Side-chain replacements in a nanobody against a HicB-like antitoxin

The target was a HicB-like antitoxin from Fastidiosibacteraceae, possibly a single domain of the protein: MRGDLMKYNINIQEDSNGEYLVTFPDVPEAVTTVEKLTELHTQAADALVSAFDFYIEDKKPIPIPQNIGVDYITLPVGLAAKVYLYNEWLASNLKKTDIASKIGIAPSNLDRLFNLRYRSKIEAIEQALGAFDKHLDIRVI

The starting binder was a nanobody (VHH) of 114 residues: DVQLQESGGGLVQAGGSLRLSCAASGSVSDFKLMGWWRQAPGKEREFVARINRKGSTELADSVKGRFTISIDSAENTLALQMNRLKPEDTAVYYCFALLKRNYWGQGTQVTVSS

In silico complex, binder last:
């Protein structure tokens, strides 16, 4: 099964201070609270990015859940694309300098693609995925 | 940015006690949530304890009755009192704080010998 899901399971429970505690069964390091459920998507994405940094620092694959339940959030598409890129790079065992050379970009530009908080152009992410014979497929649903 | 620094880890015999502290660069009263997580060798990080601004606490089932989480506003620290320690409590313990985003400490080693 390919990891093409951009969804992460969540658990939401009301906290004693009138906020909602949000936890992520598939990413134990992620936790946040929201005052209003309208804040959920933004706060959940921020919590996931904070947790994903541990995986990147440890050079471990970022979890991409295979089984999505009833309650979930969907990653922003740009972030999801960068998560896929990181996991592809990690699985390749290639050095970043070799990839940068292969696709003709500066090593610093490649480093920015792996920075989950840097807003990268989708074209740059796709170019980097090309080093692994991968392409982005765009659907409107 | 918030800086978190854990202290109080070490080696202890089974049945013993340790008290972990986490110093924060920001005011502990401002955080929405603070807590402790741990990671044993070869395992995923797991939740241990958390406390919200109103002092309400939650502990993992595996540590209920043995661990206590608290905030010391005067010292500006988060604490974890660990009693009746077992070898399976051996792990790196991480301080966690939530303000606008999650902040994590570097971890402190706790080793419980049988």
């Amino acid at each position: 099964m390919r990891g093409d899901l951009m969804k992460y399971n969540i658990n939401i429970q009301e906290d004693s201070n009138g906020e909602y505690l949000v936890t992520f069964p598939d990413v134990p390091e992620a936790v946040t609270t929201v005052e209003k459920l309208t804040e959920l998507h933004t706060q959940a994405a921020d919590a996931l990015v904070s947790a994903f940094d541990f995986y990147i620092e440890d050079k471990k694959p970022i979890p991409i859940p295979q089984n999505i339940g009833v309650d979930y959030i969907t990653l922003p598409v740009g972030l999801a694309a960068k998560v896929y890129l990181y996991n592809e790079w990690l699985a390749s065992n290639l050095k970043k300098t070799d990839i940068a050379s292969k696709i003709g970009i500066a090593p610093s530009n490649l480093d920015r693609l792996f920075n989950l908080r840097y807003r990268s152009k989708i074209e740059a992410i796709e170019q980097a995925l090309g080093a692994f014979d991968k392409h982005l497929d765009i659907r409107v649903i | 940015d918030v800086q978190l620094q854990e202290s109080g880890g070490g080696l202890v015999q089974a049945g013993g006690s340790l008290r972990l502290s986490c110093a924060a660069s920001g005011s502990v009263s401002d955080f929405k949530l603070m807590g402790w997580w741990r990671q044993a060798p070869g395992k995923e990080r797991e939740f241990v304890a958390r406390i919200n601004r109103k002092g309400s606490t939650e502990l993992a089932d595996s540590v209920k009755g043995r661990f206590t989480i608290s905030i010391d506003s005067a010292e500006n620290t988060l604490a974890l009192q660990m009693n009746r320690l077992k070898p399976e409590d051996t792990a790196v313990y991480y301080c966690f704080a939530l303000l606008k985003r999650n902040y994590w400490g570097q971890g402190t080693q706790v080793t419980v010998s049988s």

Residues are numbered sequentially along each chain, without an antibody numbering scheme. The site on the target included strand residues Glu19, Leu21, Thr32 and Thr33, loop residues Ser16, Pro28, Glu29, Val31 and Arg117, and helical residues Ser50 and Phe54. In the starting complex, the binder's CDR2 lay by target Ser16, Glu19 and Leu21, while CDR3 covered Val31 to Thr33 and reached Ser50. Framework side chains rested against target Pro28, Glu29 and Phe54.

All structures and binding outcomes here were computed, and none was measured. Each trial was built on and compared with the best design up to that point, called the current lead.

Trial 1. The CDR2 replacement R50K in the binder was predicted to strengthen binding to the target. Arg50 had rested against target Leu21, and Lys50 kept that contact while adding a salt bridge to Asp15. The pose also shifted: binder Glu58 gained hydrogen bonds to target Ser16, and binder Arg45 lost its packing against Glu29. Both arginine and lysine are positive, so the benefit probably came from how the slimmer lysine placed its charge, together with the new pose. This design became the current lead.

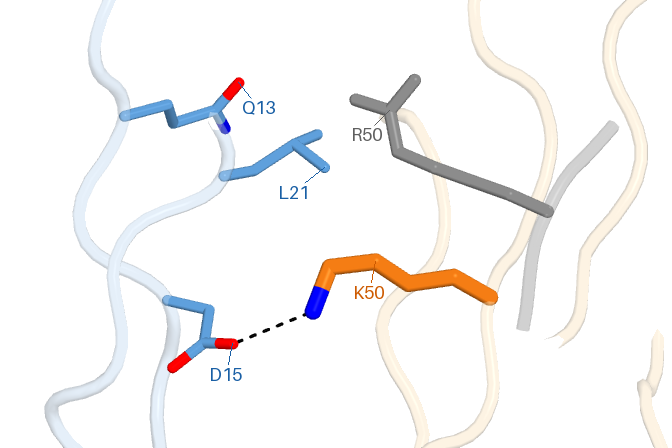
R50K beside target Gln13, Asp15 and Leu21, with the old side chain in gray, the new one in orange and target residues in blue. Throughout, dashed lines are the polar contacts of just the one model drawn; the discussion ignores those that don't recur across predictions.

Trial 2. When E58A was applied in CDR2, the modelled association with the target weakened. Glu58 had lain against target Asp15 and hydrogen-bonded to both the side chain and backbone of Ser16. Alanine, short and nonpolar, made no lasting contact. Binder Leu33 gained packing against target Thr33, but this apparently did not make up for the lost bonds. The current lead kept Glu58.

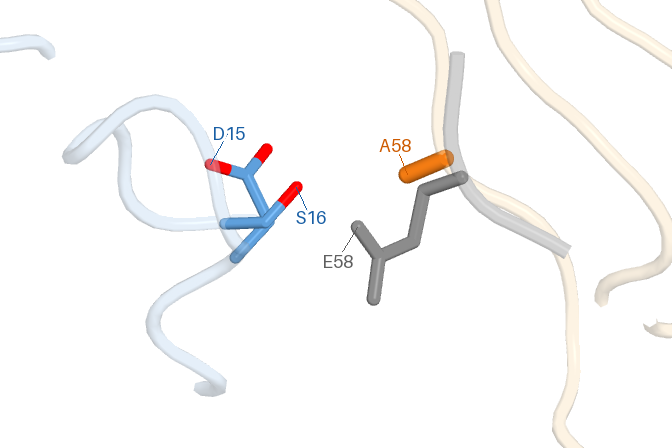
E58A with target Asp15 and Ser16.

Trial 3. When T57L+F96I+N102F was introduced, the complex was predicted to be far weaker, and no reliable binding arrangement emerged. In CDR2, Thr57 had only grazed target Ser16. In CDR3, Phe96 had pressed on target Val31, while Asn102 had hydrogen-bonded to the backbone of Glu29 and Val31 and, through its own backbone, to Ser50. Phenylalanine cannot reproduce the bonds of an asparagine amide, a plausible cost, but the three effects could not be separated. None was carried forward.

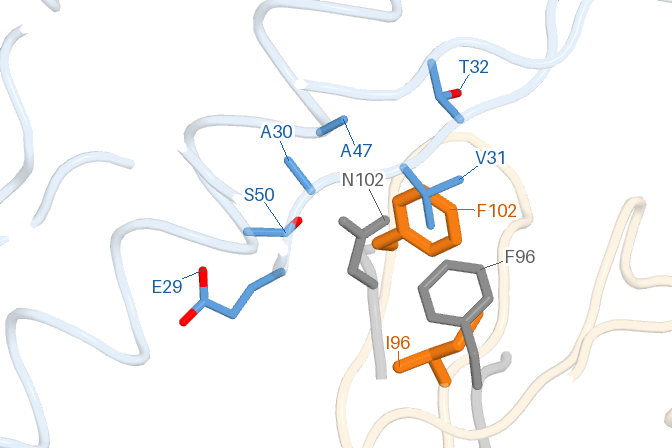
N102F and F96I with target Glu29, Ala30, Val31, Thr32, Ala47 and Ser50.

Trial 4. E58R rendered the binder far less potent at binding the target in the prediction, and its position on the target became uncertain. A positive residue might seem a natural partner for target Asp15. However, arginine cannot accept hydrogen bonds as Glu58 could at target Ser16, and it may have crowded or repelled binder Lys50, which already paired with Asp15. Glu58 stayed.

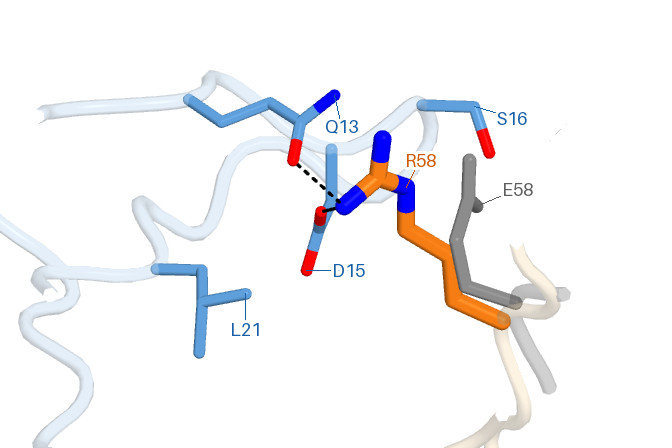
E58R with target Gln13, Asp15, Ser16 and Leu21.

Trial 5. With L98F in CDR3, expected affinity for the target fell sharply. Leu98 had sat against target Thr32, whereas the phenylalanine variant could not be placed with confidence. Both side chains are hydrophobic, which suggests that the broad, rigid ring was the wrong shape for this spot on the strand. Leu98 was retained.

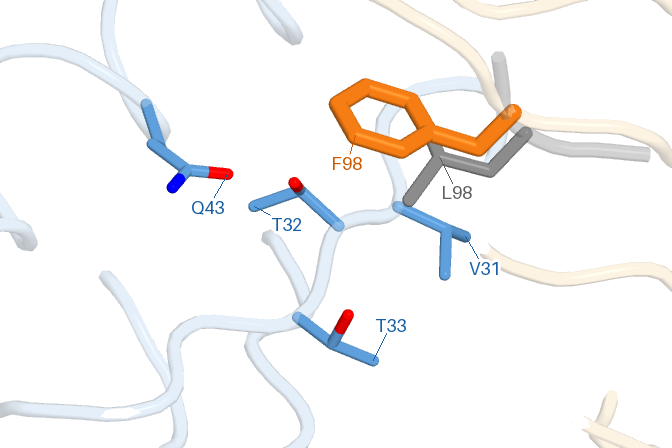
L98F with target Val31, Thr32, Thr33 and Gln43.

Trial 6. The CDR2 replacement S56A in the binder left predicted binding to the target about as it was. Ser56 had hydrogen-bonded to target Ser16 in the starting design, but in the current lead it only brushed Asn17, and alanine did the same. The hydroxyl therefore seemed to contribute little in this pose. The current lead was unchanged.

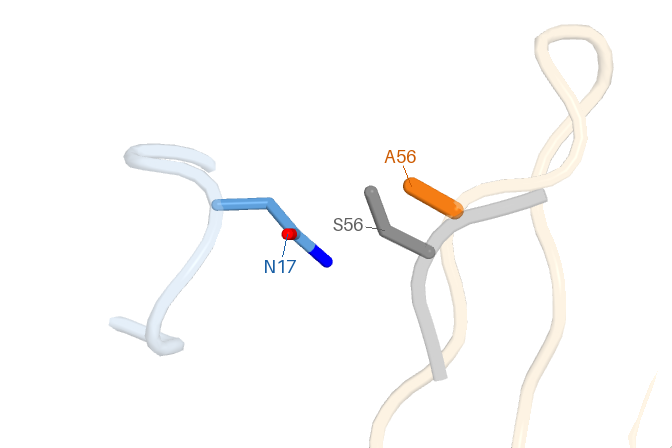
S56A with target Asn17.

Trial 7. When L33K+E58D+R101Y was applied, the computed association weakened greatly, leaving no dependable pose. Leu33 in CDR1 had made glancing contact with target Leu21 and Thr33, and lysine put a charge there. Aspartate shortened the side chain that had reached target Ser16 from position 58. Tyrosine removed the like-charge pairing of binder Arg101 with target Arg117, but also replaced a side chain that had packed there. No single replacement could be blamed, and all were discarded.

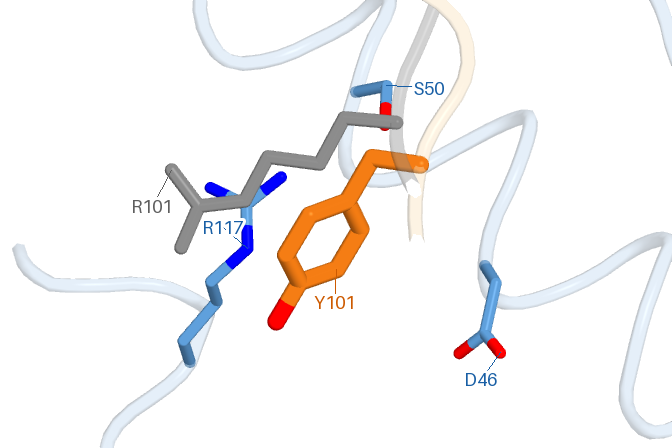
R101Y with target Asp46, Ser50 and Arg117.

Trial 8. When L33E was introduced, the modelled complex was weaker. The binder adopted a different pose, in which Glu33 had no persistent contact with the target. Leu33 had touched target Leu21 and Thr33 only lightly, yet a carboxylate was probably a poor match for those uncharged neighbours. The current lead kept its leucine.

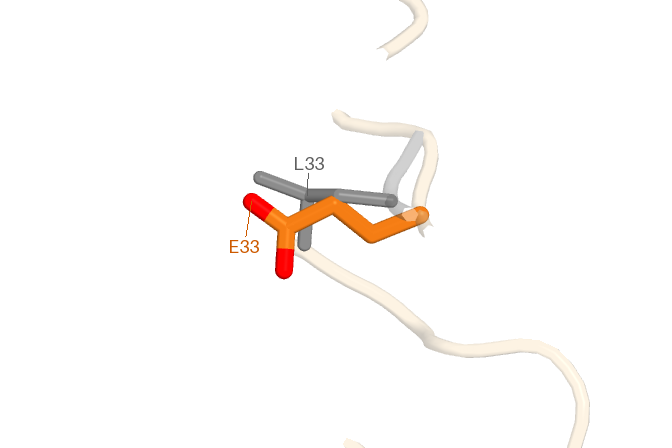
L33E, with the old binder laid onto the new pose and no target residue close enough to be drawn.

Trial 9. N52H in CDR2 was predicted to make the binder less potent at binding the target. Asn52 had skimmed target Asn17 and Glu19. Histidine did likewise and came near Asp15 too, without forming a firm interaction. These faint contacts did not explain the decline. Asn52 remained.

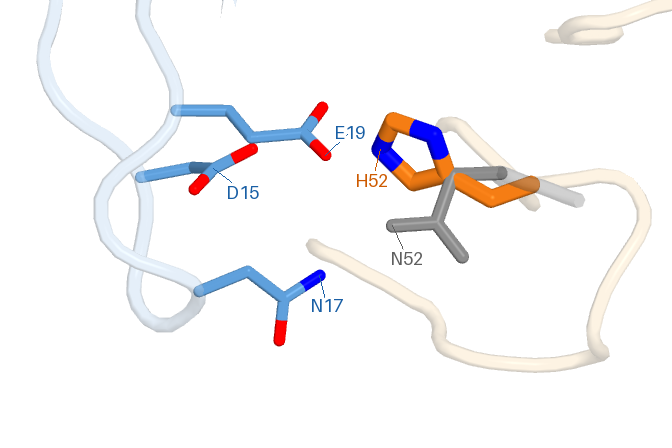
N52H with target Asp15, Asn17 and Glu19.

Trial 10. With L33M, predicted affinity for the target increased. Where leucine had merely grazed target Leu21 and Thr33, methionine settled against Thr33. Its unbranched, flexible side chain probably reached the threonine more easily while keeping the position nonpolar, unlike the glutamate tried earlier. This design became the current lead.

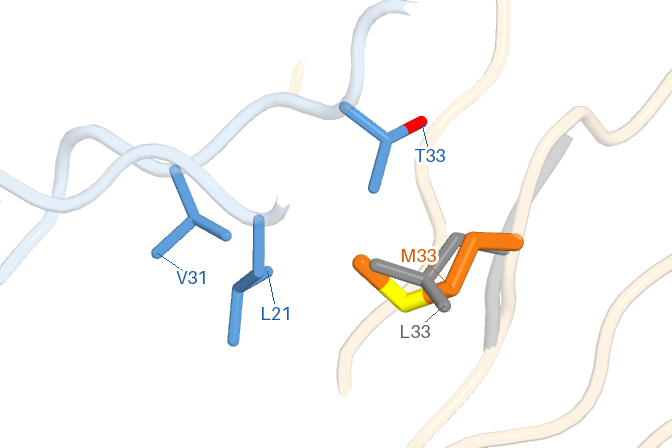
L33M with target Leu21, Val31 and Thr33.

Trial 11. The CDR3 replacement F96W in the binder greatly weakened computed binding to the target. Tryptophan still lay against target Val31, as phenylalanine had. Elsewhere, however, binder Lys50 lost its packing against target Asp15 and Leu21, and binder Asn102 lost its packing against Ser50. The larger ring may have propped the two surfaces apart. Phe96 was kept.

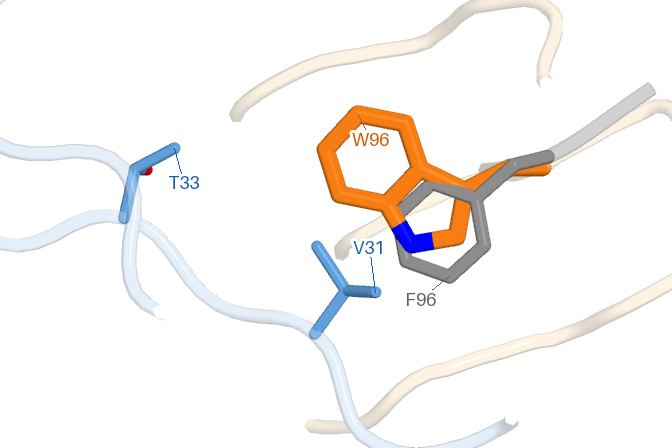
F96W with target Val31 and Thr33.

Trial 12. When F96Y was applied, the predicted association with the target weakened. Tyrosine preserved the packing on target Val31 and added a hydrogen bond to its backbone, while binder Asn102 gained one to the backbone of Ala47. The contacts alone thus did not account for the result. Possibly the cost of accommodating a hydroxyl and stripping away its water outweighed the new bonds. Phe96 again stayed.

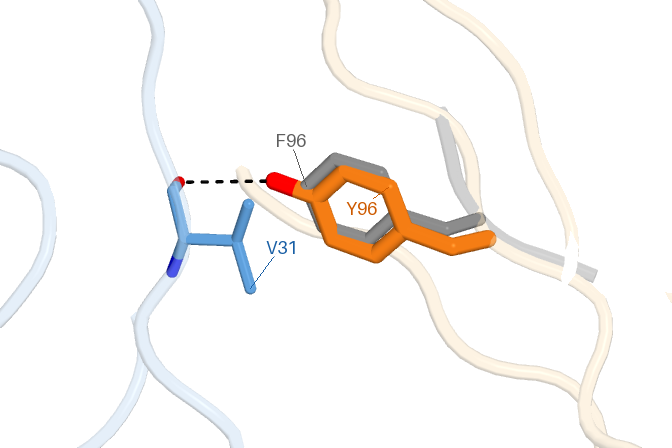
F96Y with target Val31.

Trial 13. When K50L+S56G+E58D was introduced in CDR2, the complex was expected to be much weaker, and its arrangement could not be modelled reliably. Leucine could not form the salt bridge that Lys50 had made with target Asp15, and aspartate might have fallen short of Ser16. Glycine removed only a faint contact with target Asn17, though it could have loosened the loop. Their separate contributions were unknown, and the set was dropped.

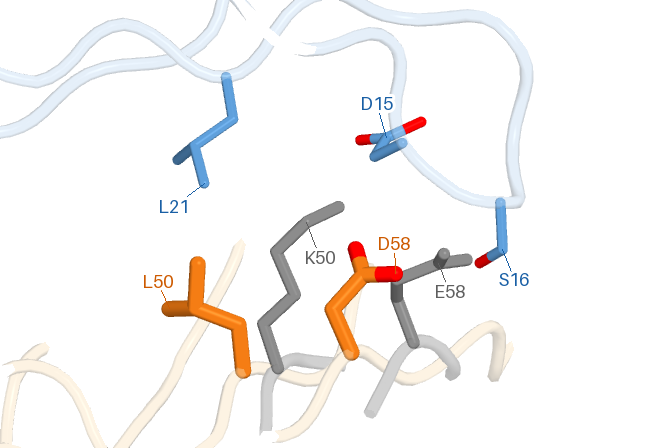
K50L and E58D with target Asp15, Ser16 and Leu21.

Trial 14. K32R+S56H+R101K rendered the binder more potent at binding the target in the prediction. In CDR1, Arg32 kept the hydrogen bond that lysine had made to target Gln43. The larger His56 packed against target Asn17, which serine had scarcely reached. Lys101, like arginine before it, lay against target Arg117 despite their shared charge. Binder Leu98 also gained contact with target Thr33, while binder Glu58 now had its negative charge close to that of Asp15. The added packing may have helped, but the gain belonged to the three replacements together. All were carried into the current lead.

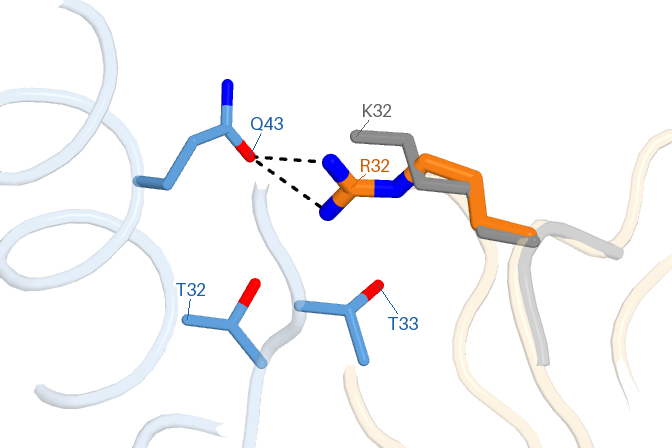
K32R with target Thr32, Thr33 and Gln43.

Trial 15. With M33T+H56V+N102S, predicted affinity for the target dropped steeply, and no trustworthy pose was found. Each replacement shrank a contacting side chain: Met33 had rested on target Thr33, His56 on Asn17, and Asn102 had bonded to the backbone of Glu29 and Val31. Loss of reach was a plausible explanation, although it could not be assigned to one position. The current lead stood.

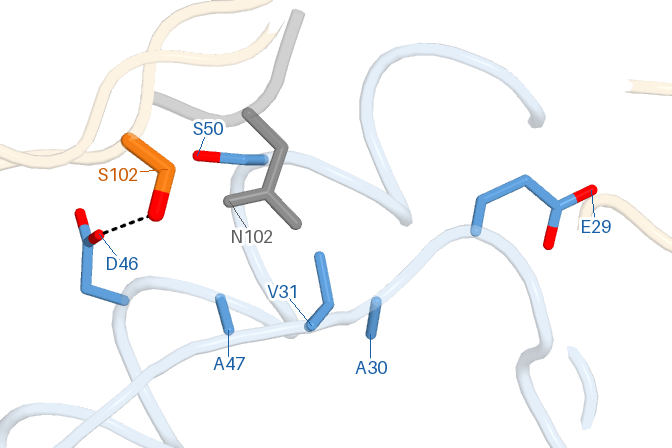
N102S with target Glu29, Ala30, Val31, Asp46, Ala47 and Ser50.

The best design overall came from trial 14 and carried K32R+L33M+R50K+S56H+R101K. It was predicted to bind far better than the starting nanobody, with a confidently modelled interface.

Its sequence was: DVQLQESGGGLVQAGGSLRLSCAASGSVSDFRMMGWWRQAPGKEREFVAKINRKGHTELADSVKGRFTISIDSAENTLALQMNRLKPEDTAVYYCFALLKKNYWGQGTQVTVSS

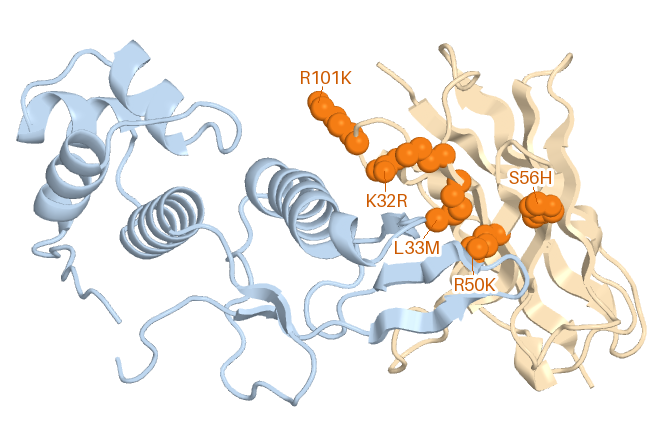
The whole final complex, with the target in pale blue, the binder in pale orange and side chains that differ from the start as orange spheres.

For this target, the predictions favored a closely fitted hydrophobic patch flanked by specific polar contacts. The patch used binder Phe96 on target Val31, Leu98 on Thr32 and Thr33, and a flexible, nonpolar Met33 on Thr33. Framework residues Trp37, Phe47 and Trp104, never varied, together covered target Leu21, Glu29, Val31 and Phe54.

Among the polar contacts, the predictions favored lysine at binder position 50 to pair with target Asp15, and glutamate at 58 to bond with Ser16. Asn102, which bonded to the target backbone, also seemed worth preserving, although it was only ever replaced alongside other residues. Arg32, His56 and Lys101 were supported only as a group.

The predictions disfavored larger side chains at binder positions 96 and 98, glutamate at 33, histidine at 52, and alanine or arginine at 58. Shape and reach appeared to matter more than simple rules, since neither an extra hydrogen bond nor an opposite charge guaranteed better computed binding.